User: The target is a response regulator receiver domain-containing protein from Reichenbachiella, possibly just one domain of it.

Target sequence: MKSVKSIYVVEDDPISSFVIKLALQQHPAFDEAVEFKNGQVAVDHLLKNEANGNLPELILLDINMPVMDGWDFLDKFSEMGVSKDIPVVMLTSSINPNDIEKANAHELVKGFLSKPLNKEKLDEVLRLV

Starting nanobody sequence: QVQLQESGGGLVQAGGSLRLSCAASGGTVSNMQMAWFRQAPGKAREFAAGIIAGLDVTDYEDSVKGRFTISRDNAKNTMYLQMNSLKPEDTAVYYCAAVVGEEIVVKFKPRYFDYWGKGTQVTVSS

In silico complex, binder last:
């Protein structure tokens, strides 16, 4: 059975973050989730841990965040050498053509997922990791 | 197992139109993310048009926007690509591809698509 031991959740809305964490905790394939309230905090944490290899196996990344949105996060993350080794699945309240177009331009994005998360959605995420 | 069969290719003069069909079996087109990819001679297979399961959301490669229209007919279990105002650079083998999964949208790249048709040749003469 495939498993994901370390996940970063980048989500500014505390209700959305709680629902995501609950879904991950209830799914047997997902272990440790670390939550970040915005993209900048997540980037800073990745930079601090890049050299010691304490990095996630998956990033769940909300598109719409204040200050640094999900696309801004991806631009910063792409500058890190380790970015090619960490799959990113983007989260959105609704999937639309503009987000699809942007994802096709971004090398790091594996796919999109509408919120809220559940077991069936997380089963599909495992196909991409 | 999903099987896909393209039809409707052929030779057409520049400025003309063609309609490609992709008949599906072993799966339901409404439950699949589907796309048309094309491969010109000597080039890599590239995205042309895509449609997302259950959402009627479509996406197009920039060079075909406004000229190509992807659609599906759930009763016939068939996806279509209407190609208008065809240009010689549209000459390629066109492939129908699919991913089964109702909850996640994968990036429109060949490596993320599990099921493929054999392809149908489209040739646009000047």
């Amino acid at each position: 059975m495939k498993s994901v031991k370390s996940i970063y959740v980048v989500e500014d809305d505390p209700i959305s973050s709680f629902v995501i964490k609950l879904a991950l905790q209830q799914h047997p394939a997902f272990d440790e989730a670390v939550e970040f309230k915005n993209g900048q905090v997540a980037v800073d944490h990745l930079l601090k841990n890049e050299a010691n290899g304490n990095l996630p196996e998956l990033i769940l990344l909300d598109i719409n965040m204040p200050v640094m949105d999900g696309w801004d996060f991806l631009d910063k993350f792409s500058e890190m050498g380790v970015s090619k080794d960490i799959p990113v699945v983007m989260l959105t309240s609704s999937i639309n053509p503009n987000d699809i177009e942007k994802a096709n331009a971004h090398e790091l994005v594996k796919g999109f997922l509408s919120k809220p998360l559940n077991k069936e959605k997380l089963d599909e995420v495992l196909r991409l990791v | 197992q999903v099987q896909l069969q393209e039809s409707g290719g052929g030779l057409v003069q520049a400025g003309g139109s063609l309609r490609l069909s992709c008949a599906a079996s072993g799966g339901t087109v409404s439950n699949m993310q589907m796309a048309w990819f094309r491969q010109a001679p000597g080039k890599a297979r590239e995205f042309a048009a895509g449609i997302i399961a259950g959402l009627d959301v479509t996406d197009y490669e920039d060079s075909v926007k406004g000229r190509f229209t992807i659609s599906r007919d759930n009763a016939k279990n068939t996806m279509y690509l209407q190609m208008n105002s065809l240009k010689p650079e549209d000459t390629a083998v066109y492939y129908c591809a699919a991913v089964v999964g109702e909850e996640i949208v994968v990036k429109f790249k060949p490596r993320y698509f599990d099921y493929w048709g054999k392809g149908t040749q489209v040739t646009v003469s000047s």

Model: The structures and binding effects that follow, however plausible, are computed rather than measured.

User: Numbering sequentially along each chain, does the binder mutation V105Y make the association less stable?

Model: Yes, it is predicted to be less stable. This CDR3 change swaps a small branched side chain for a large aromatic one, but neither version has a reliable pose, so contacts cannot explain the result. The starting design remains the incumbent.

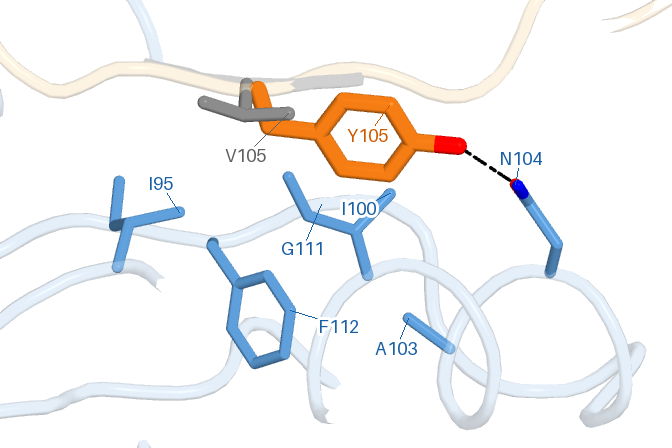
V105Y, with the old side chain in gray, the new one in orange, and target residues including Ile100, Asn104 and Phe112 in blue. Throughout, dashed lines are the polar contacts of just the one model drawn; the description keeps to bonds found in a majority of the models.

User: Could G101D give the binder a tighter hold on the target?

Model: No, the predicted hold is looser. Aspartate adds negative charge to CDR3 and restricts a flexible backbone, but the pose is still too uncertain to blame either effect. Gly101 stays.

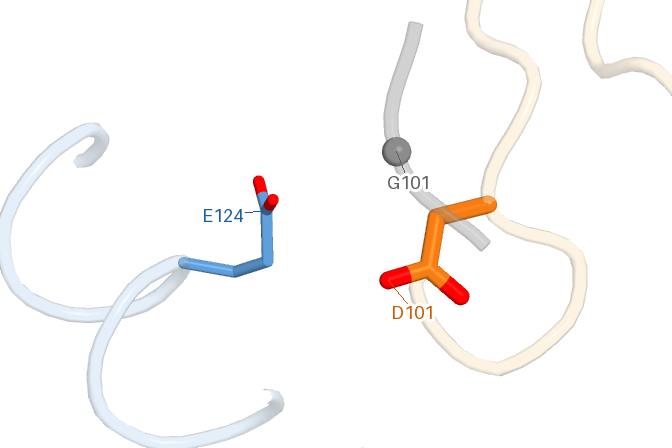
G101D, shown with the target's Glu124.

User: Does E103L weaken or strengthen binding?

Model: It greatly strengthens predicted binding, and a credible pose emerges. In CDR3, Leu103 rests against the target's Gly111, Leu113, Glu124 and Leu128, while its backbone hydrogen-bonds to Glu124. Leucine probably suits this largely nonpolar patch, where glutamate would bury a charge beside another acid. This candidate becomes the incumbent.

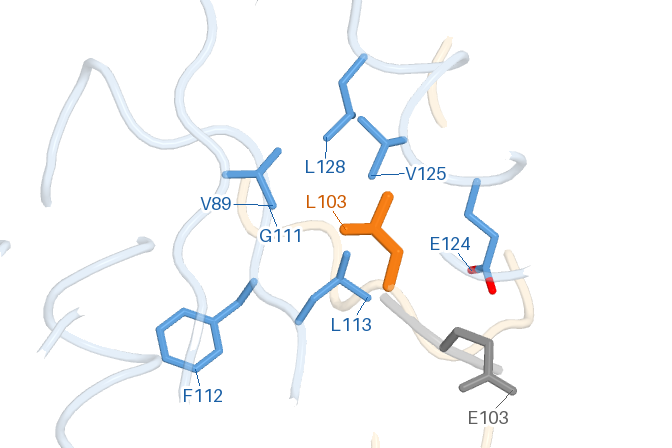
E103L, shown with the target's Gly111, Leu113, Glu124 and Leu128.

User: Rate V106P: helps, hurts, or neutral?

Model: It hurts predicted binding badly. Val106 in CDR3 contacts the target's Ala103, Asn104, Val109 and Lys110, and its backbone hydrogen-bonds to Asn104 and the backbone of Lys110. Proline loses those bonds and the Lys110 contact, probably because its ring removes the amide hydrogen and constrains the loop.

The binder's Lys107 also loses bonds to the target backbone at Ala103 and Val109. A new salt bridge from binder Glu102 to target Lys121 does not compensate, so Val106 stays.

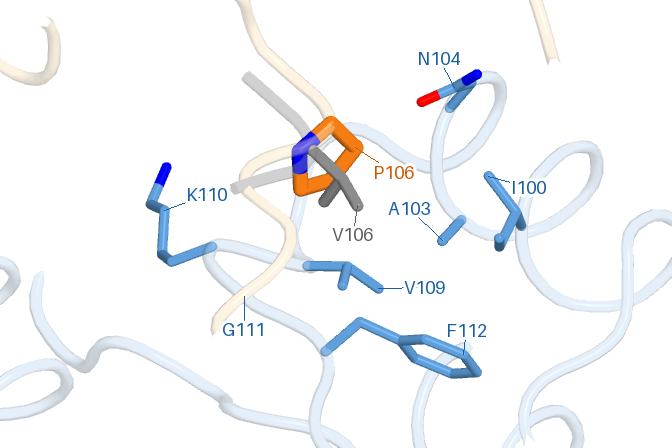
V106P, shown with the target's Ala103, Asn104, Val109 and Lys110.

User: How does V105Y, now on the Leu103 incumbent, affect recognition of the target?

Model: Recognition is predicted to suffer. Val105 only grazes the target's Lys110. Tyrosine reaches the target's Leu128, but the binder's Val106 loses its backbone hydrogen bond to target Asn104. Fitting the ring may shift the loop at a cost greater than the new contact repays. The incumbent is unchanged.

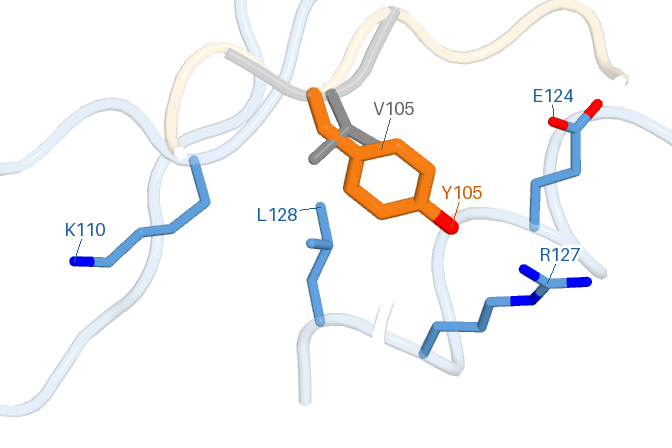
V105Y, shown with the target's Lys110, Arg127 and Leu128.

User: Pick the right word for the L103T variant's binding: stronger or weaker?

Model: Weaker, and by a wide predicted margin. Threonine keeps leucine's contacts with the target's Leu113 and Glu124 and adds a hydrogen bond to Glu124, but no longer reaches Gly111 or Leu128. Elsewhere, binder Glu102 forms a salt bridge with target Lys121, and binder Arg111 bonds to the backbone of target Val129. Filling the nonpolar patch appears to matter more than these polar gains, so Leu103 stays.

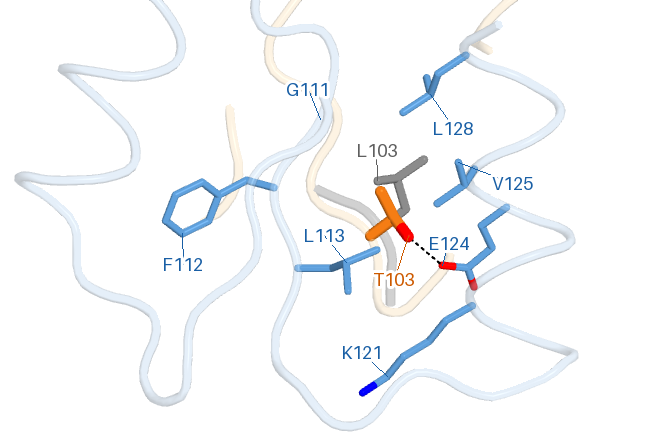
L103T, shown with the target's Gly111, Leu113, Glu124 and Leu128.

User: Does Y112L make the association less stable?

Model: Yes, modelled stability falls. Tyr112 in CDR3 lies against the target's Leu128. Leucine preserves that contact and adds a backbone hydrogen bond to the target's Arg127. However, binder Val106 loses its bond to target Asn104, and binder Lys107 comes away from target Lys110. The aromatic ring may help position the rest of the loop, and it is retained.

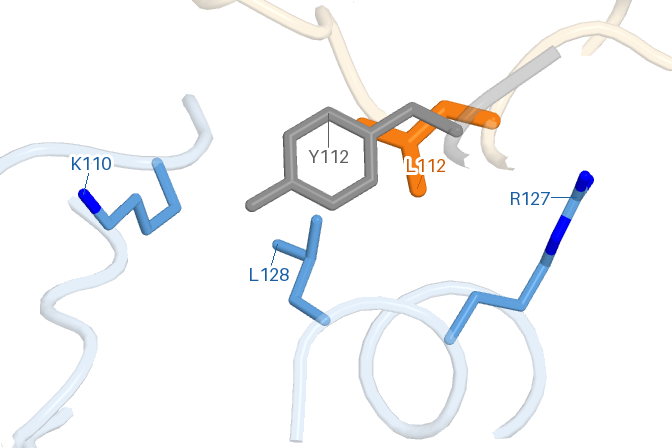
Y112L, shown with the target's Lys110, Arg127 and Leu128.

User: Could E102N give the binder a tighter hold?

Model: No, the predicted hold stays similar. Glu102 in CDR3 touches the target's Lys121 and hydrogen-bonds through its backbone to Glu124. Asparagine keeps both interactions and adds hydrogen bonds to the target's Glu120 and Glu124. These may do little more than replace bonds to water. The incumbent keeps Glu102.

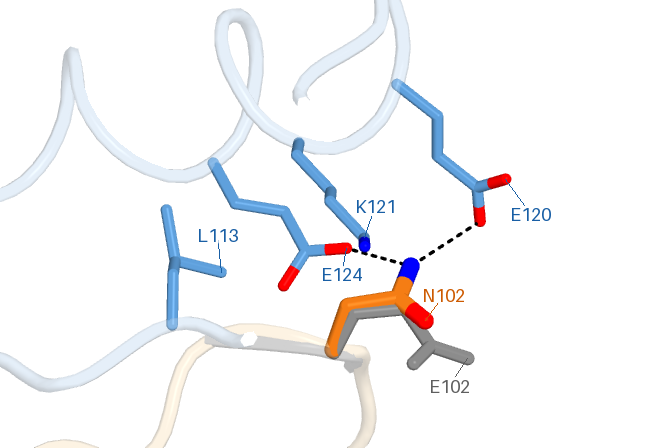
E102N, shown with the target's Glu120, Lys121 and Glu124.

User: Does I52K weaken or strengthen binding?

Model: It weakens binding in the prediction. Ile52 in CDR2 sits against the target's Ile100 and Asn104, whereas lysine retains only Ile100. The binder's Val57 also leaves target Glu101. Although binder Val106 gains contact with target Gly111, it loses its bond to Asn104, and binder Lys107 loses its bond to target Ala103. A flexible, charged side chain probably fits here less snugly than isoleucine, which stays.

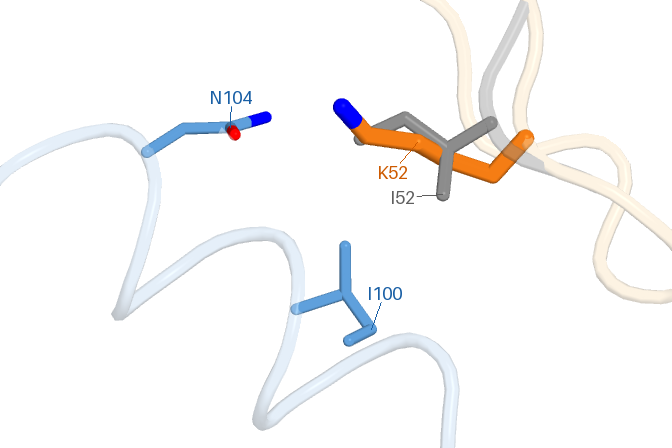
I52K, shown with the target's Ile100 and Asn104.

User: Rate E102H: helps, hurts, or neutral?

Model: Neutral, by prediction. Histidine preserves glutamate's contact with the target's Lys121 and the backbone bond to Glu124, adding contact with Glu120 and another hydrogen bond to Glu124. Meanwhile, binder Ile104 loses its packing against target Phe112. As with asparagine, the result suggests that this position does not need a negative charge. The incumbent stands.

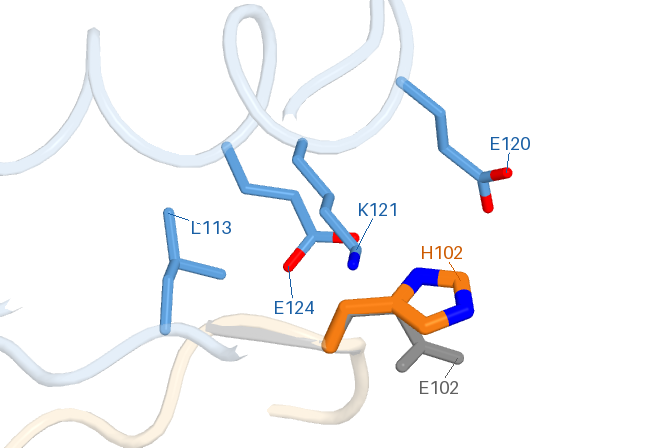
E102H, shown with the target's Glu120, Lys121 and Glu124.

User: Can you help me understand what Y112I does to recognition?

Model: Predicted recognition suffers severely. Isoleucine gives up tyrosine's contact with the target's Leu128, instead touching Arg127 and forming a backbone hydrogen bond to it. Farther away, binder Ile52 loses target Ile100 and Asn104, and binder Ile104 loses target Ile95. Branching close to the backbone may alter how the whole nanobody sits, so being hydrophobic seems insufficient here. Tyr112 stays.

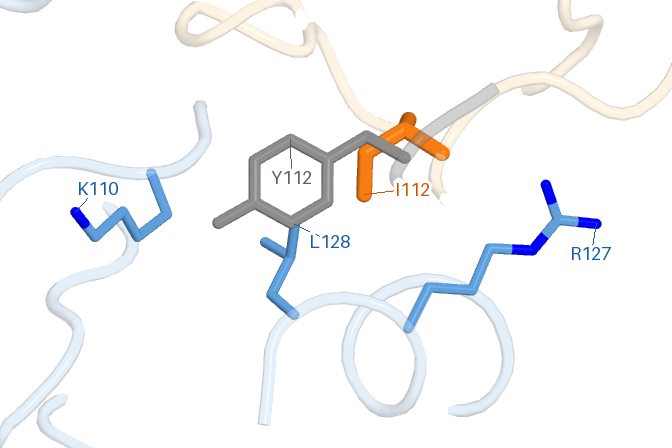
Y112I, shown with the target's Lys110, Arg127 and Leu128.

User: Is the Y112N variant's binding stronger or weaker?

Model: It is expected to be much weaker. Where tyrosine rests on the target's Leu128, the small, polar asparagine only brushes Arg127 and Leu128. Binder Lys107 also loses contact with target Lys110. Of the replacements at this position, only leucine maintains the Leu128 packing, and it costs the least, which suggests that this contact matters. The incumbent keeps tyrosine.

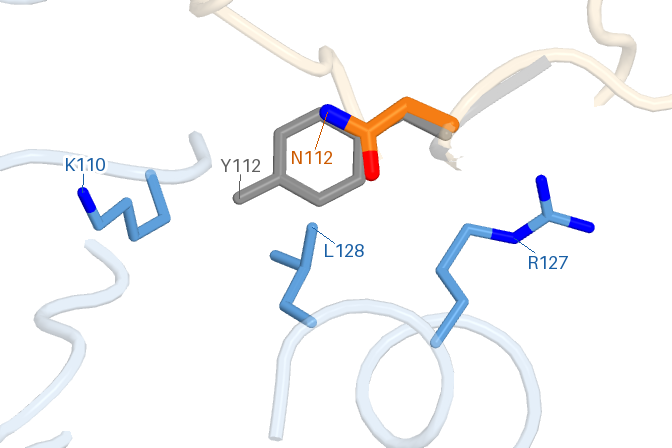
Y112N, shown with the target's Lys110, Arg127 and Leu128.

User: Does L55G make the association less stable?

Model: No, the association is predicted to become more stable. Leu55 in CDR2 touches the target's Pro97 and Ile100, while glycine makes no lasting contact, so the contacts do not explain the gain. Glycine might relieve crowding or allow an easier turn in the loop. This candidate, carrying Gly55 along with Leu103, becomes the incumbent.

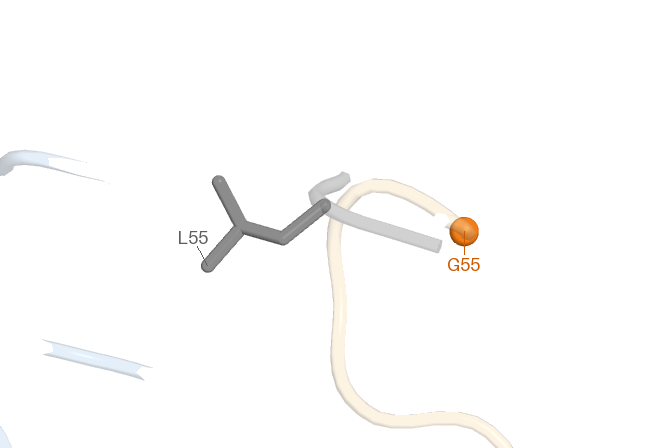
L55G, with the old binder laid onto the new pose and no target residue near enough to be drawn.

User: With Gly55 in place, could V106P give a tighter hold?

Model: No, the modelled hold is far looser. Proline trades valine's contact with the target's Lys110 for one with Gly111 and again forfeits the backbone bonds to Asn104 and Lys110. Binder Lys107 loses its bonds to the target backbone at Ala103 and His106, and binder Ile52 leaves target Asn104. The salt bridge from binder Glu102 to target Lys121 reappears, but the backbone pairing seems to count for much more. Val106 stays.

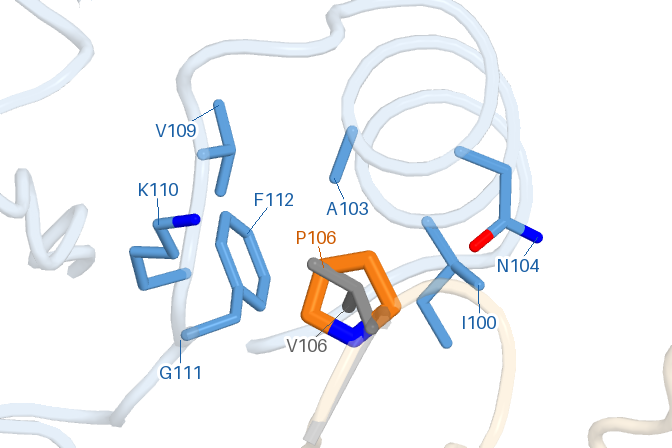
V106P, shown with the target's Asn104, Val109, Lys110 and Gly111.

User: Does I52T weaken or strengthen binding?

Model: It sharply weakens predicted binding. Isoleucine contacts the target's Ile100 and Asn104, but the shorter, more polar threonine scarcely reaches Ile100. Both Asp59 and Val106 of the binder lose hydrogen bonds to target Asn104, while binder Val57 picks up target Pro97. Taken with the lysine result, this suggests that isoleucine's nonpolar bulk supports the bonding around Asn104. Ile52 is retained.

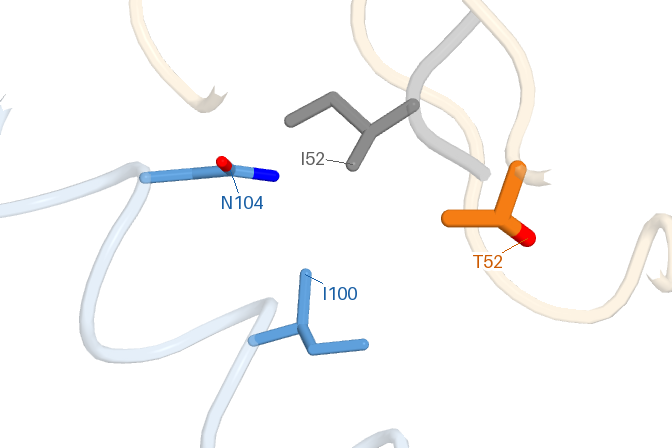
I52T, shown with the target's Ile100 and Asn104.

User: Rate V105Y on the Gly55 incumbent: helps, hurts, or neutral?

Model: It hurts predicted binding. Valine lightly brushes the target's Lys110, Arg127 and Leu128. Tyrosine settles against Leu128, but the neighbouring binder Ile104 loses contact with target Ile100. Once more, the larger ring appears to gain its contact at a neighbour's expense. Val105 stays.

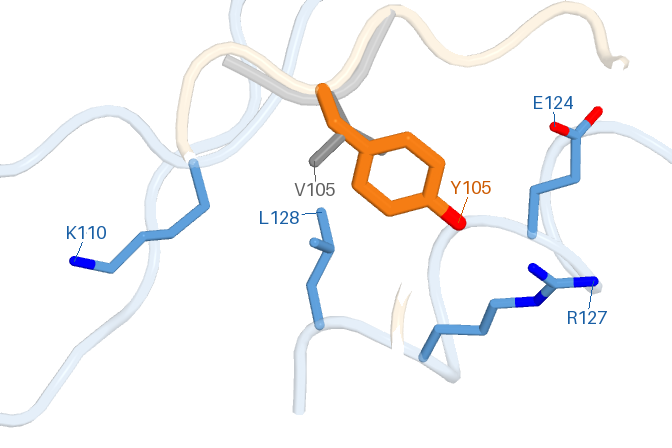
V105Y, shown with the target's Lys110, Arg127 and Leu128.

User: Which design is best overall?

Model: The incumbent carrying E103L and L55G, which has a confidently modelled interface and far better predicted binding than the start.

Final sequence: QVQLQESGGGLVQAGGSLRLSCAASGGTVSNMQMAWFRQAPGKAREFAAGIIAGGDVTDYEDSVKGRFTISRDNAKNTMYLQMNSLKPEDTAVYYCAAVVGELIVVKFKPRYFDYWGKGTQVTVSS

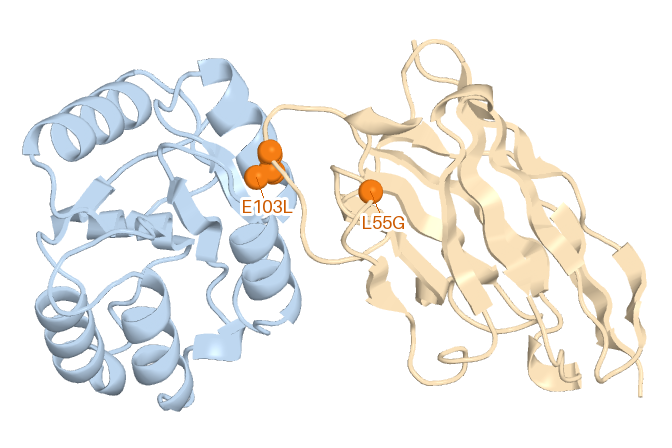
The whole final complex, with the target in pale blue, the binder in pale orange and the changed positions, E103L and L55G, as orange spheres.

User: What does this target want from a binder?

Model: The predictions favor a CDR3 that combines nonpolar packing with backbone pairing. Binder position 103 suits leucine, filling the patch at the target's Gly111, Leu113 and Leu128. Binder Ile104 and Val106 pair backbone to backbone with target Phe112 and Lys110, respectively, while their side chains cover the surface around target Ile100 and Ala103. At binder position 112, tyrosine against target Leu128 does better than the smaller residues tried.

In CDR2, the predictions favor isoleucine at 52, against target Ile100 and Asn104, and glycine over leucine at 55. Supporting contacts, untested by mutation, include binder Lys107 with the target backbone from Ala103 to Val109, binder Val57 and Asp59 with target Asn104, and binder Arg111 and Asp114 with target Arg127. Binder position 102 accepts glutamate, asparagine or histidine about equally.

On the binder, the predictions argue against glutamate or threonine at 103, lysine or threonine at 52, tyrosine at 105, proline at 106, and trading nonpolar packing or backbone pairing for extra polar contacts at the edge of the interface.